# Fitting a nanobody to a calponin-homology domain

A methionine sits on a helix of our target, the calponin-homology (CH) domain of a vertebrate protein, offering a flexible, oily side chain to a partner. Around it lie other nonpolar residues and a few charges.

The target sequence is: MRLTDKTISTSLPVVDLIDAIQPGSINYDLVKTGSLSDEDKHENAKYAVSMARRIGARVYALPDDLVEVKPKMVMTVFACLMGRGMKV

The starting binder, a 122-residue nanobody, is: DVQLVESGGGSVQAGGSLRLSCAASGRTFGILASAWFRQAPGKEREFVVAIFRKIDAPSYADSVKGRFTISVDNAKDTVYLQMNSLKPEDTAVYYCAALGRGPYTGRVEPYWGLGTQVTVSS

Computed backbone of the complex, before any changes:
């Protein structure tokens, strides 16, 4: 699967990264998949931002920053999560 | 699955330049984003820069903005960090990182290199 603005706008890569950092932290029953409406994307983004903060990442991005794929904000979310996952 | 090897570290005087390389091997077509982090002695690992491999929109930490440049050579599966105007506070172990899809789940996972030392003397 290629990285595209459409893939990022679903927030699935962010959700997947959260679960990779802290396995079991994501309830995938709450995550929308398949053909997503704009509302589905917004709900995924809200869940992703909320869960990133819950596992300790200092995320300042808003859900709309993920849905709209604002490059700097998306990358800061990934950077915060990657930094949280590396505690060595 | 994905292996990252950093090189290009070393010692340099303040004001100097170094170019770090991060060679990726294994399932490299699954890499979504690449990044550099660094860790100075006694400090937590900090973000330096990240870039999506297919969306050329790098994001830099404020402390390195204007001095460091990330670039990607897709043909060699190698990411570079050009570090100019180096300062003693840039002294750290620099780690290459990547976000890629795991081979079995297809979910995004982080991968890390072992790091390369950069020492900047005044």

Numbering runs sequentially along each chain, with no antibody scheme. Every structure and outcome here is computed rather than measured.

That methionine is target M82, and at the start it meets binder F37 and W112 in the framework and L99 in CDR3, the third binding loop. Each step makes substitutions in the parent, meaning the best design so far.

## Step 1: F52D

Is F52D worth making in the binder? Probably, yes: a gain in binding is predicted.

In CDR2, F52 lies against target L3, I8, V74, M75 and F78, whereas aspartate only grazes R2, L3, T4 and M75. Giving up that packing does not explain a gain, but changes elsewhere might. Although some other contacts disappear, binder E44 and R107 form salt bridges with target R58 and D16, respectively, and binder L99 reaches target L3. This variant becomes the parent.

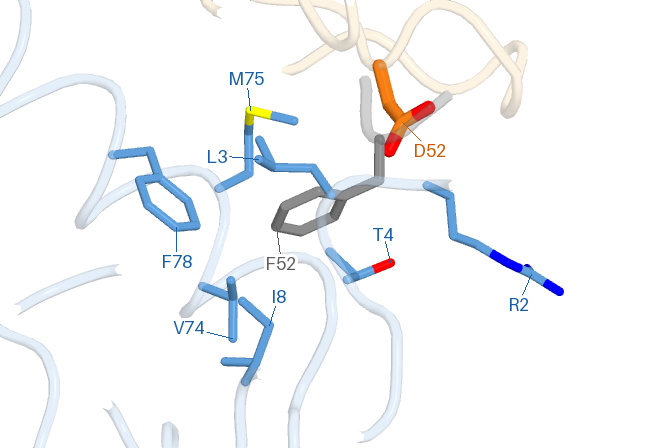
F52D, with the old side chain in gray, the new one in orange, and target residues including L3, M75 and F78 in blue. Dashes in these pictures mark polar contacts in a single prediction; the text counts only contacts that most of the models share.

## Step 2: K54P and R107L

True or false: K54P with R107L would outperform the parent? False; it is predicted to bind far more weakly.

In the parent, CDR2's K54 rests on target R2, and CDR3's R107 pairs with target D16. Leucine cannot make that salt bridge, and proline restricts the backbone. Either could be responsible, as the variant cannot be placed reliably on the target.

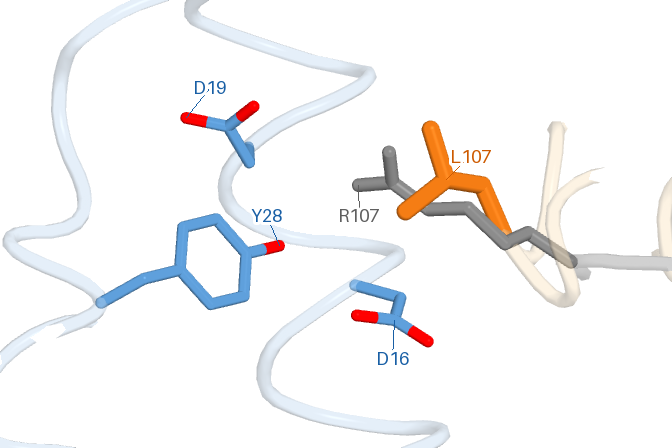
R107L beside target D16, D19 and Y28.

## Step 3: S59N and R107D

Is S59N with R107D better than the parent, worse, or the same? Far worse, by prediction.

Binder S59 only brushes target M75, while R107D puts a negative charge where a positive one faces target D16. Repulsion is plausible, but there is no dependable model of the complex, and S59N may contribute.

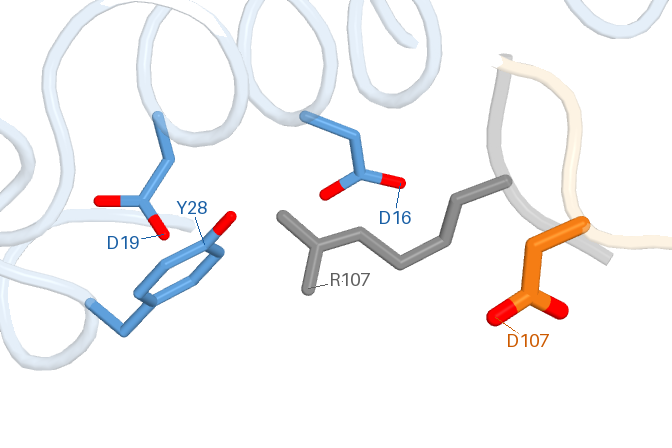
R107D laid onto the earlier design's pose, with target D16, D19 and Y28.

## Step 4: L99I and V108N

Are L99I and V108N worth a try? Probably not; binding is predicted to fall sharply.

Binder L99 nestles among target L3, L17, F78 and M82, and binder V108 skims target P13, L17 and A20. Isoleucine branches closer to the backbone than leucine, and asparagine brings a polar group to an oily patch. Either might spoil the fit, though the new arrangement is uncertain.

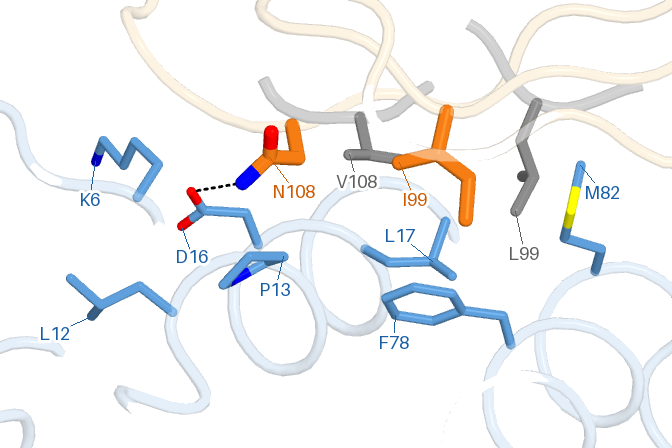
L99I and V108N with target residues including P13, L17, F78 and M82.

## Step 5: L32I and L99E

True or false: L32I with L99E would beat the parent? False, it is expected to fall far short.

In CDR1, L32 leans on target M1 and L3. No convincing complex emerges for the variant. Burying glutamate's charge in the hydrophobic site of binder L99 is probably costly, but its effect cannot be separated from that of L32I.

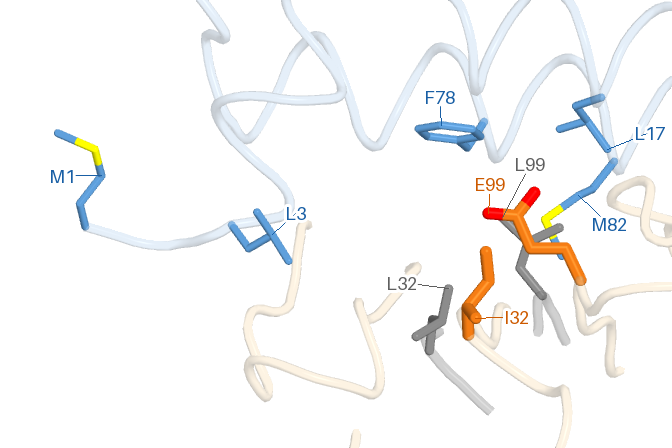
L99E and L32I with target M1, L3, L17, F78 and M82.

## Step 6: K54R, R101G, V108I and P110V

How does a variant with K54R, R101G, V108I and P110V compare with the parent? Its predicted binding is much worse.

The parent's K54, R101 and P110 meet target R2, M1 and L17, respectively, while its V108 makes only light contact. Adding glycine and removing proline could loosen CDR3, but with four substitutions and no trustworthy structure, the cause stays open.

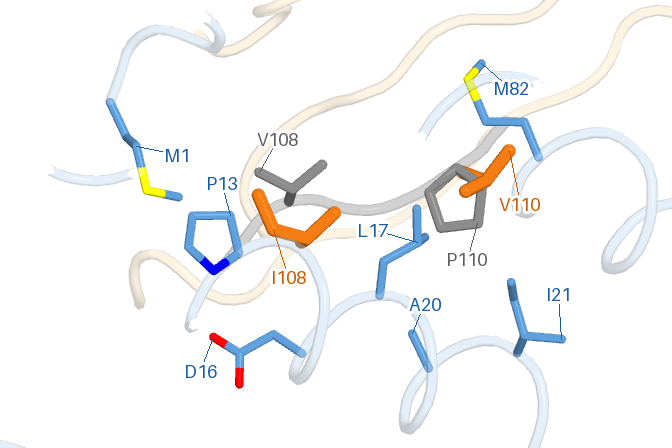
V108I and P110V with target residues including P13, L17, A20 and M82.

## Step 7: L32A and L99F

Would L32A and L99F pay off? Probably not; a large loss of binding is predicted.

Alanine shortens the side chain that reaches target M1 and L3, and phenylalanine may be too bulky for leucine's place near target L17, F78 and M82. Both ideas come from the parent's contacts, since the variant's position is unresolved.

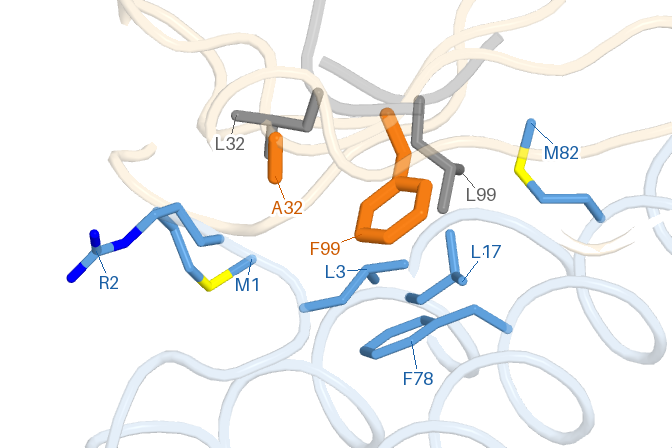
L99F and L32A with target residues including L3, L17, F78 and M82.

## Step 8: A33I, A35Y, I51V and V108I

True or false: A33I, A35Y, I51V and V108I together would outperform the parent? True, stronger binding is predicted.

Glancing contacts become real packing: binder I33 against target L3, Y35 against target A79 and M82, and I108 against target P13 and L17. Binder P110 also gains target A20 and M82, while binder V51 drifts from the target and L32 loses target L3. Larger side chains seem to fill spare room, though none can take sole credit. All four substitutions carry forward.

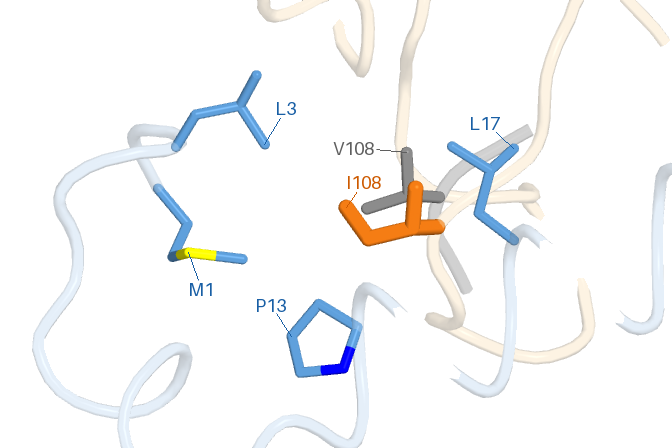
V108I with target M1, L3, P13 and L17.

## Step 9: P110I

Is P110I better than the new parent, worse, or the same? Far worse in the prediction.

Binder P110 fits against target L17, A20 and M82, and isoleucine loses A20. Farther away, binder I33 loses target L3 and F37 loses target G83 and M86. New contacts, including a salt bridge from binder R101 to target D5, do not compensate. Proline's ring may hold CDR3 in a shape that seats the whole binder.

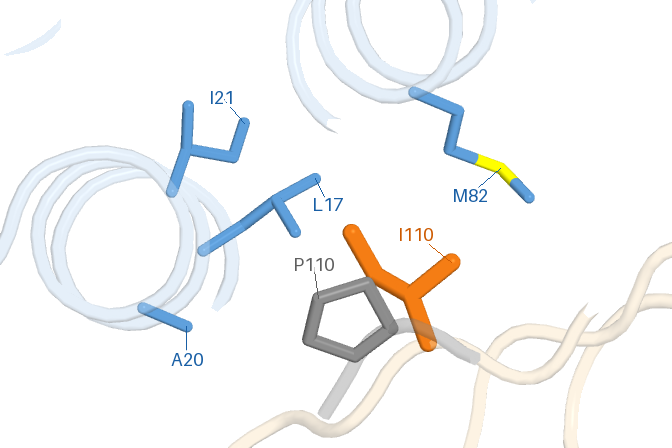
P110I with target L17, A20, I21 and M82.

## Step 10: L32V and R101K

Are L32V and R101K worth it? Probably not; predicted binding drops steeply.

Binder residue 32 trades target M1 for L3, and lysine at 101 grazes target M1 just as arginine does. More distant losses may matter more: binder F37 leaves target M86, P110 leaves target A20, and W112 loses its hydrogen bond to the backbone of target M82.

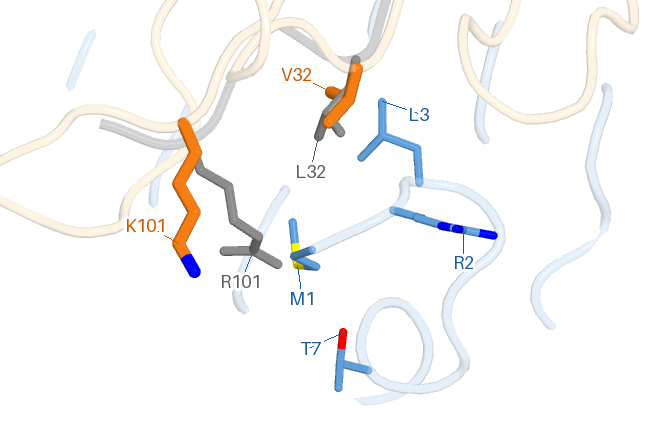
L32V and R101K with target M1, R2, L3 and T7.

## Step 11: A50R, A98Y, R107H and Y111I

True or false: A50R, A98Y, R107H and Y111I would improve on the parent? False, much weaker binding is expected.

Binder A50 lightly touches target M75, as A98 and Y111 do target M82. Large replacements for the alanines could crowd the interface, and mostly neutral histidine is a poor stand-in for arginine beside target D16. The modelled complex is too uncertain to tell.

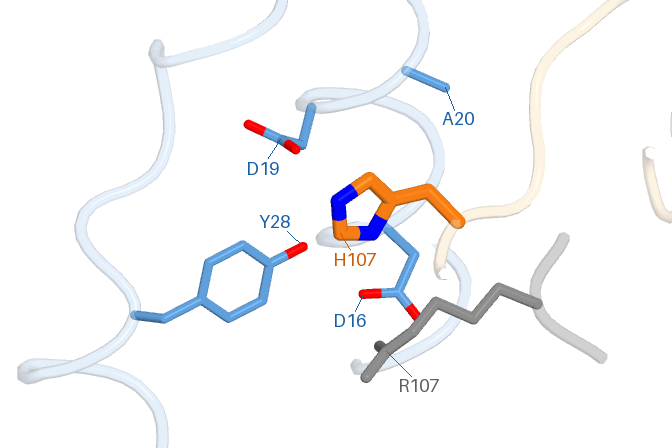
R107H laid onto the earlier design's pose, with target D16, D19, A20 and Y28.

## Step 12: A50Y, I55V, L99G and R107L

Where do A50Y, I55V, L99G and R107L leave the binder? Far behind the parent in predicted binding.

The parent's A50 and I55 make only faint contact. Glycine at 99 removes the side chain lying against target L17, F78 and M82, and leucine at 107 removes the charge paired with target D16. These are reasonable suspects, although no clear binding mode emerges.

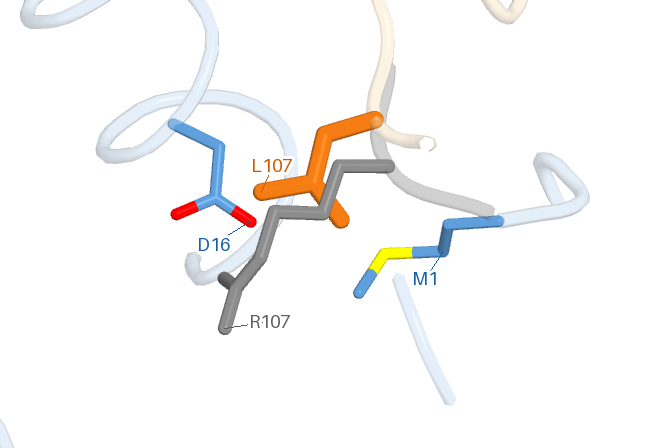
R107L with target M1 and D16.

## Step 13: I33P and R107I

Is there a case for I33P with R107I? Probably not; binding is predicted to weaken greatly.

Proline could distort CDR1 where I33 meets target L3, and isoleucine at 107 cannot keep the salt bridge to target D16. Without a reliable placement, neither can be singled out.

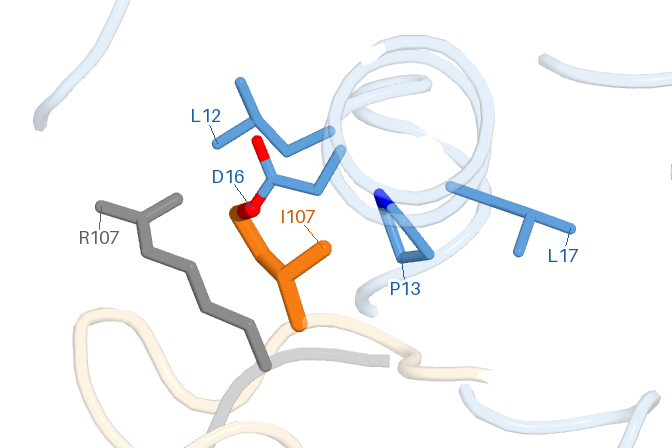
R107I with target L12, P13, D16 and L17.

## Step 14: Y35A and I108V

True or false: Y35A with I108V would outdo the parent? False, it is predicted to trail by a wide margin.

This reverses half of step 8. Binder A35 loses target A79 and hardly reaches M82, while binder V108 keeps target P13 but loses L17. Binder F37 and P110 shed contacts too. The bulk at 35, 108 or both therefore seems important.

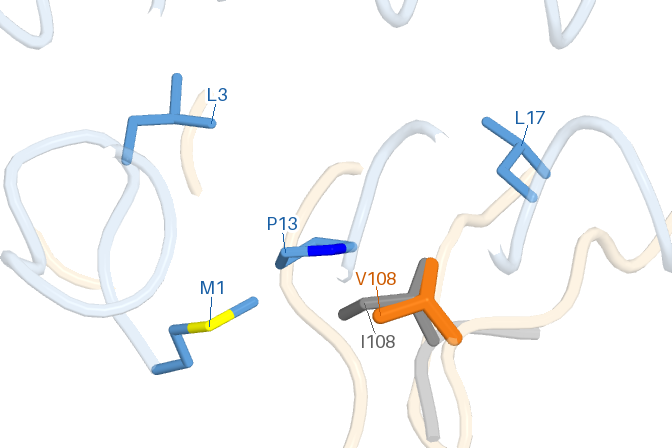
I108V with target M1, L3, P13 and L17.

## Step 15: I33L, I55L, R101Q and P110L

Are I33L, I55L, R101Q and P110L together better, worse, or the same? Much worse than the parent, as computed.

Binder I55 and R101 have little contact to lose, but I33 meets target L3 and P110 meets target L17, A20 and M82. A cost for losing proline would agree with step 9, though this variant yields no credible complex to inspect.

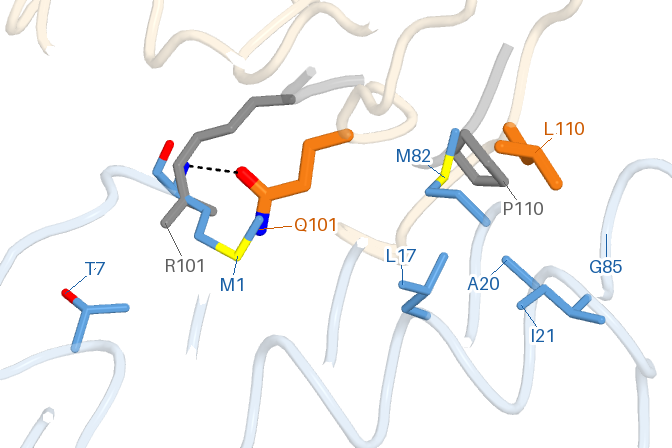
P110L and R101Q with target residues including M1, L17, A20 and M82.

## Step 16: Y35F and K54S

Are Y35F and K54S worth making? Probably, yes: a large gain in binding is predicted.

Binder F35 keeps tyrosine's contacts with target A79 and M82 and adds F78. Dropping the hydroxyl may let the ring settle further into this nonpolar patch. Binder S54 sits against target R2, which lysine only brushes, perhaps because like charges no longer repel. Either or both could be responsible, and both join the parent.

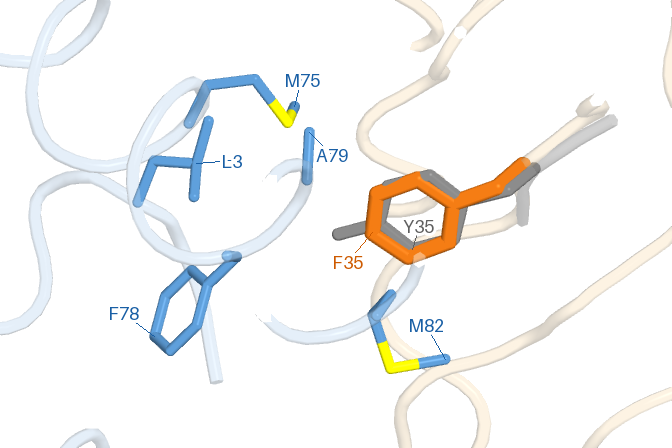
Y35F with target L3, M75, F78, A79 and M82.

## Step 17: S54D and Y111W

True or false: S54D with Y111W would outperform the parent? False, the two are predicted to roughly tie.

Aspartate rests on target R2 as serine does, with no salt bridge appearing despite the opposite charges. Tryptophan at 111, like tyrosine, only skims target M82. The parent stays.

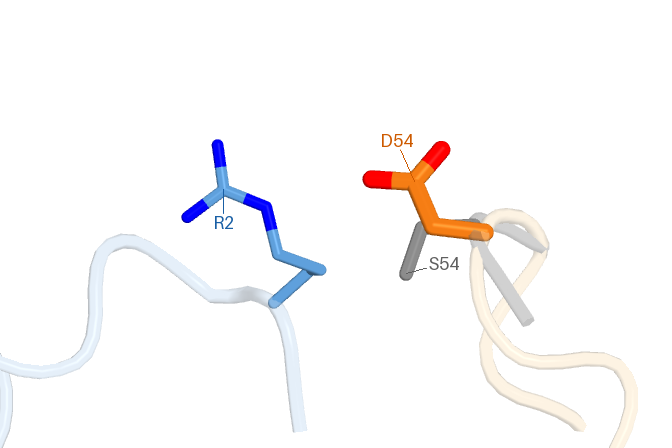
S54D beside target R2.

## The resulting design

The best design comes from step 16 and is predicted to bind far better than the start, with a confidently modelled interface. It carries A33I, A35F, I51V, F52D, K54S and V108I.

Its sequence is: DVQLVESGGGSVQAGGSLRLSCAASGRTFGILISFWFRQAPGKEREFVVAVDRSIDAPSYADSVKGRFTISVDNAKDTVYLQMNSLKPEDTAVYYCAALGRGPYTGRIEPYWGLGTQVTVSS

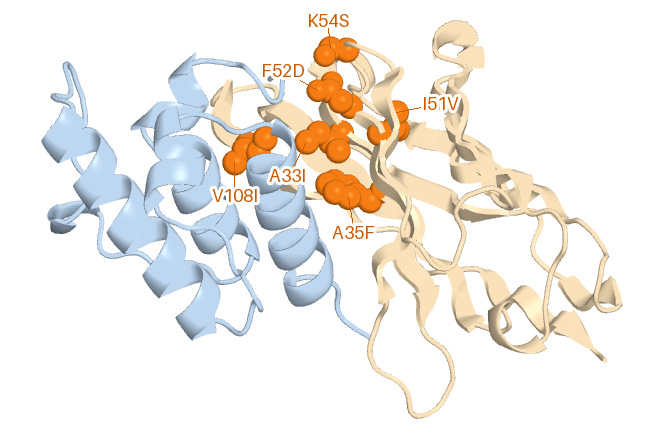
The whole final complex, with the target in pale blue, the binder in pale orange, and side chains that differ from the start as orange spheres.

## What this target wants

The predictions favor close hydrophobic packing around target M82. Binder F35, F37, P110 and W112 surround it, with framework F47 on target A79 and Y95 on target M86. Aliphatic side chains extend the patch: binder I33 on target M75 and F78, L99 on target L17 and F78, and I108 on target P13 and L17.

Around that patch, they favor specific polar residues. Binder R107 pairs with target D16, R45 hydrogen-bonds to the backbone of target G83 and M86, and D52, in the final model, to that of target L3. Serine or aspartate at 54 appears to suit target R2.

The predictions argue against replacing binder P110, where isoleucine alone is very costly, and against shrinking 35 and 108 together. Every variant that alters L99 or R107 also fares far worse, though always alongside other substitutions, so leucine and arginine remain the favored choices there.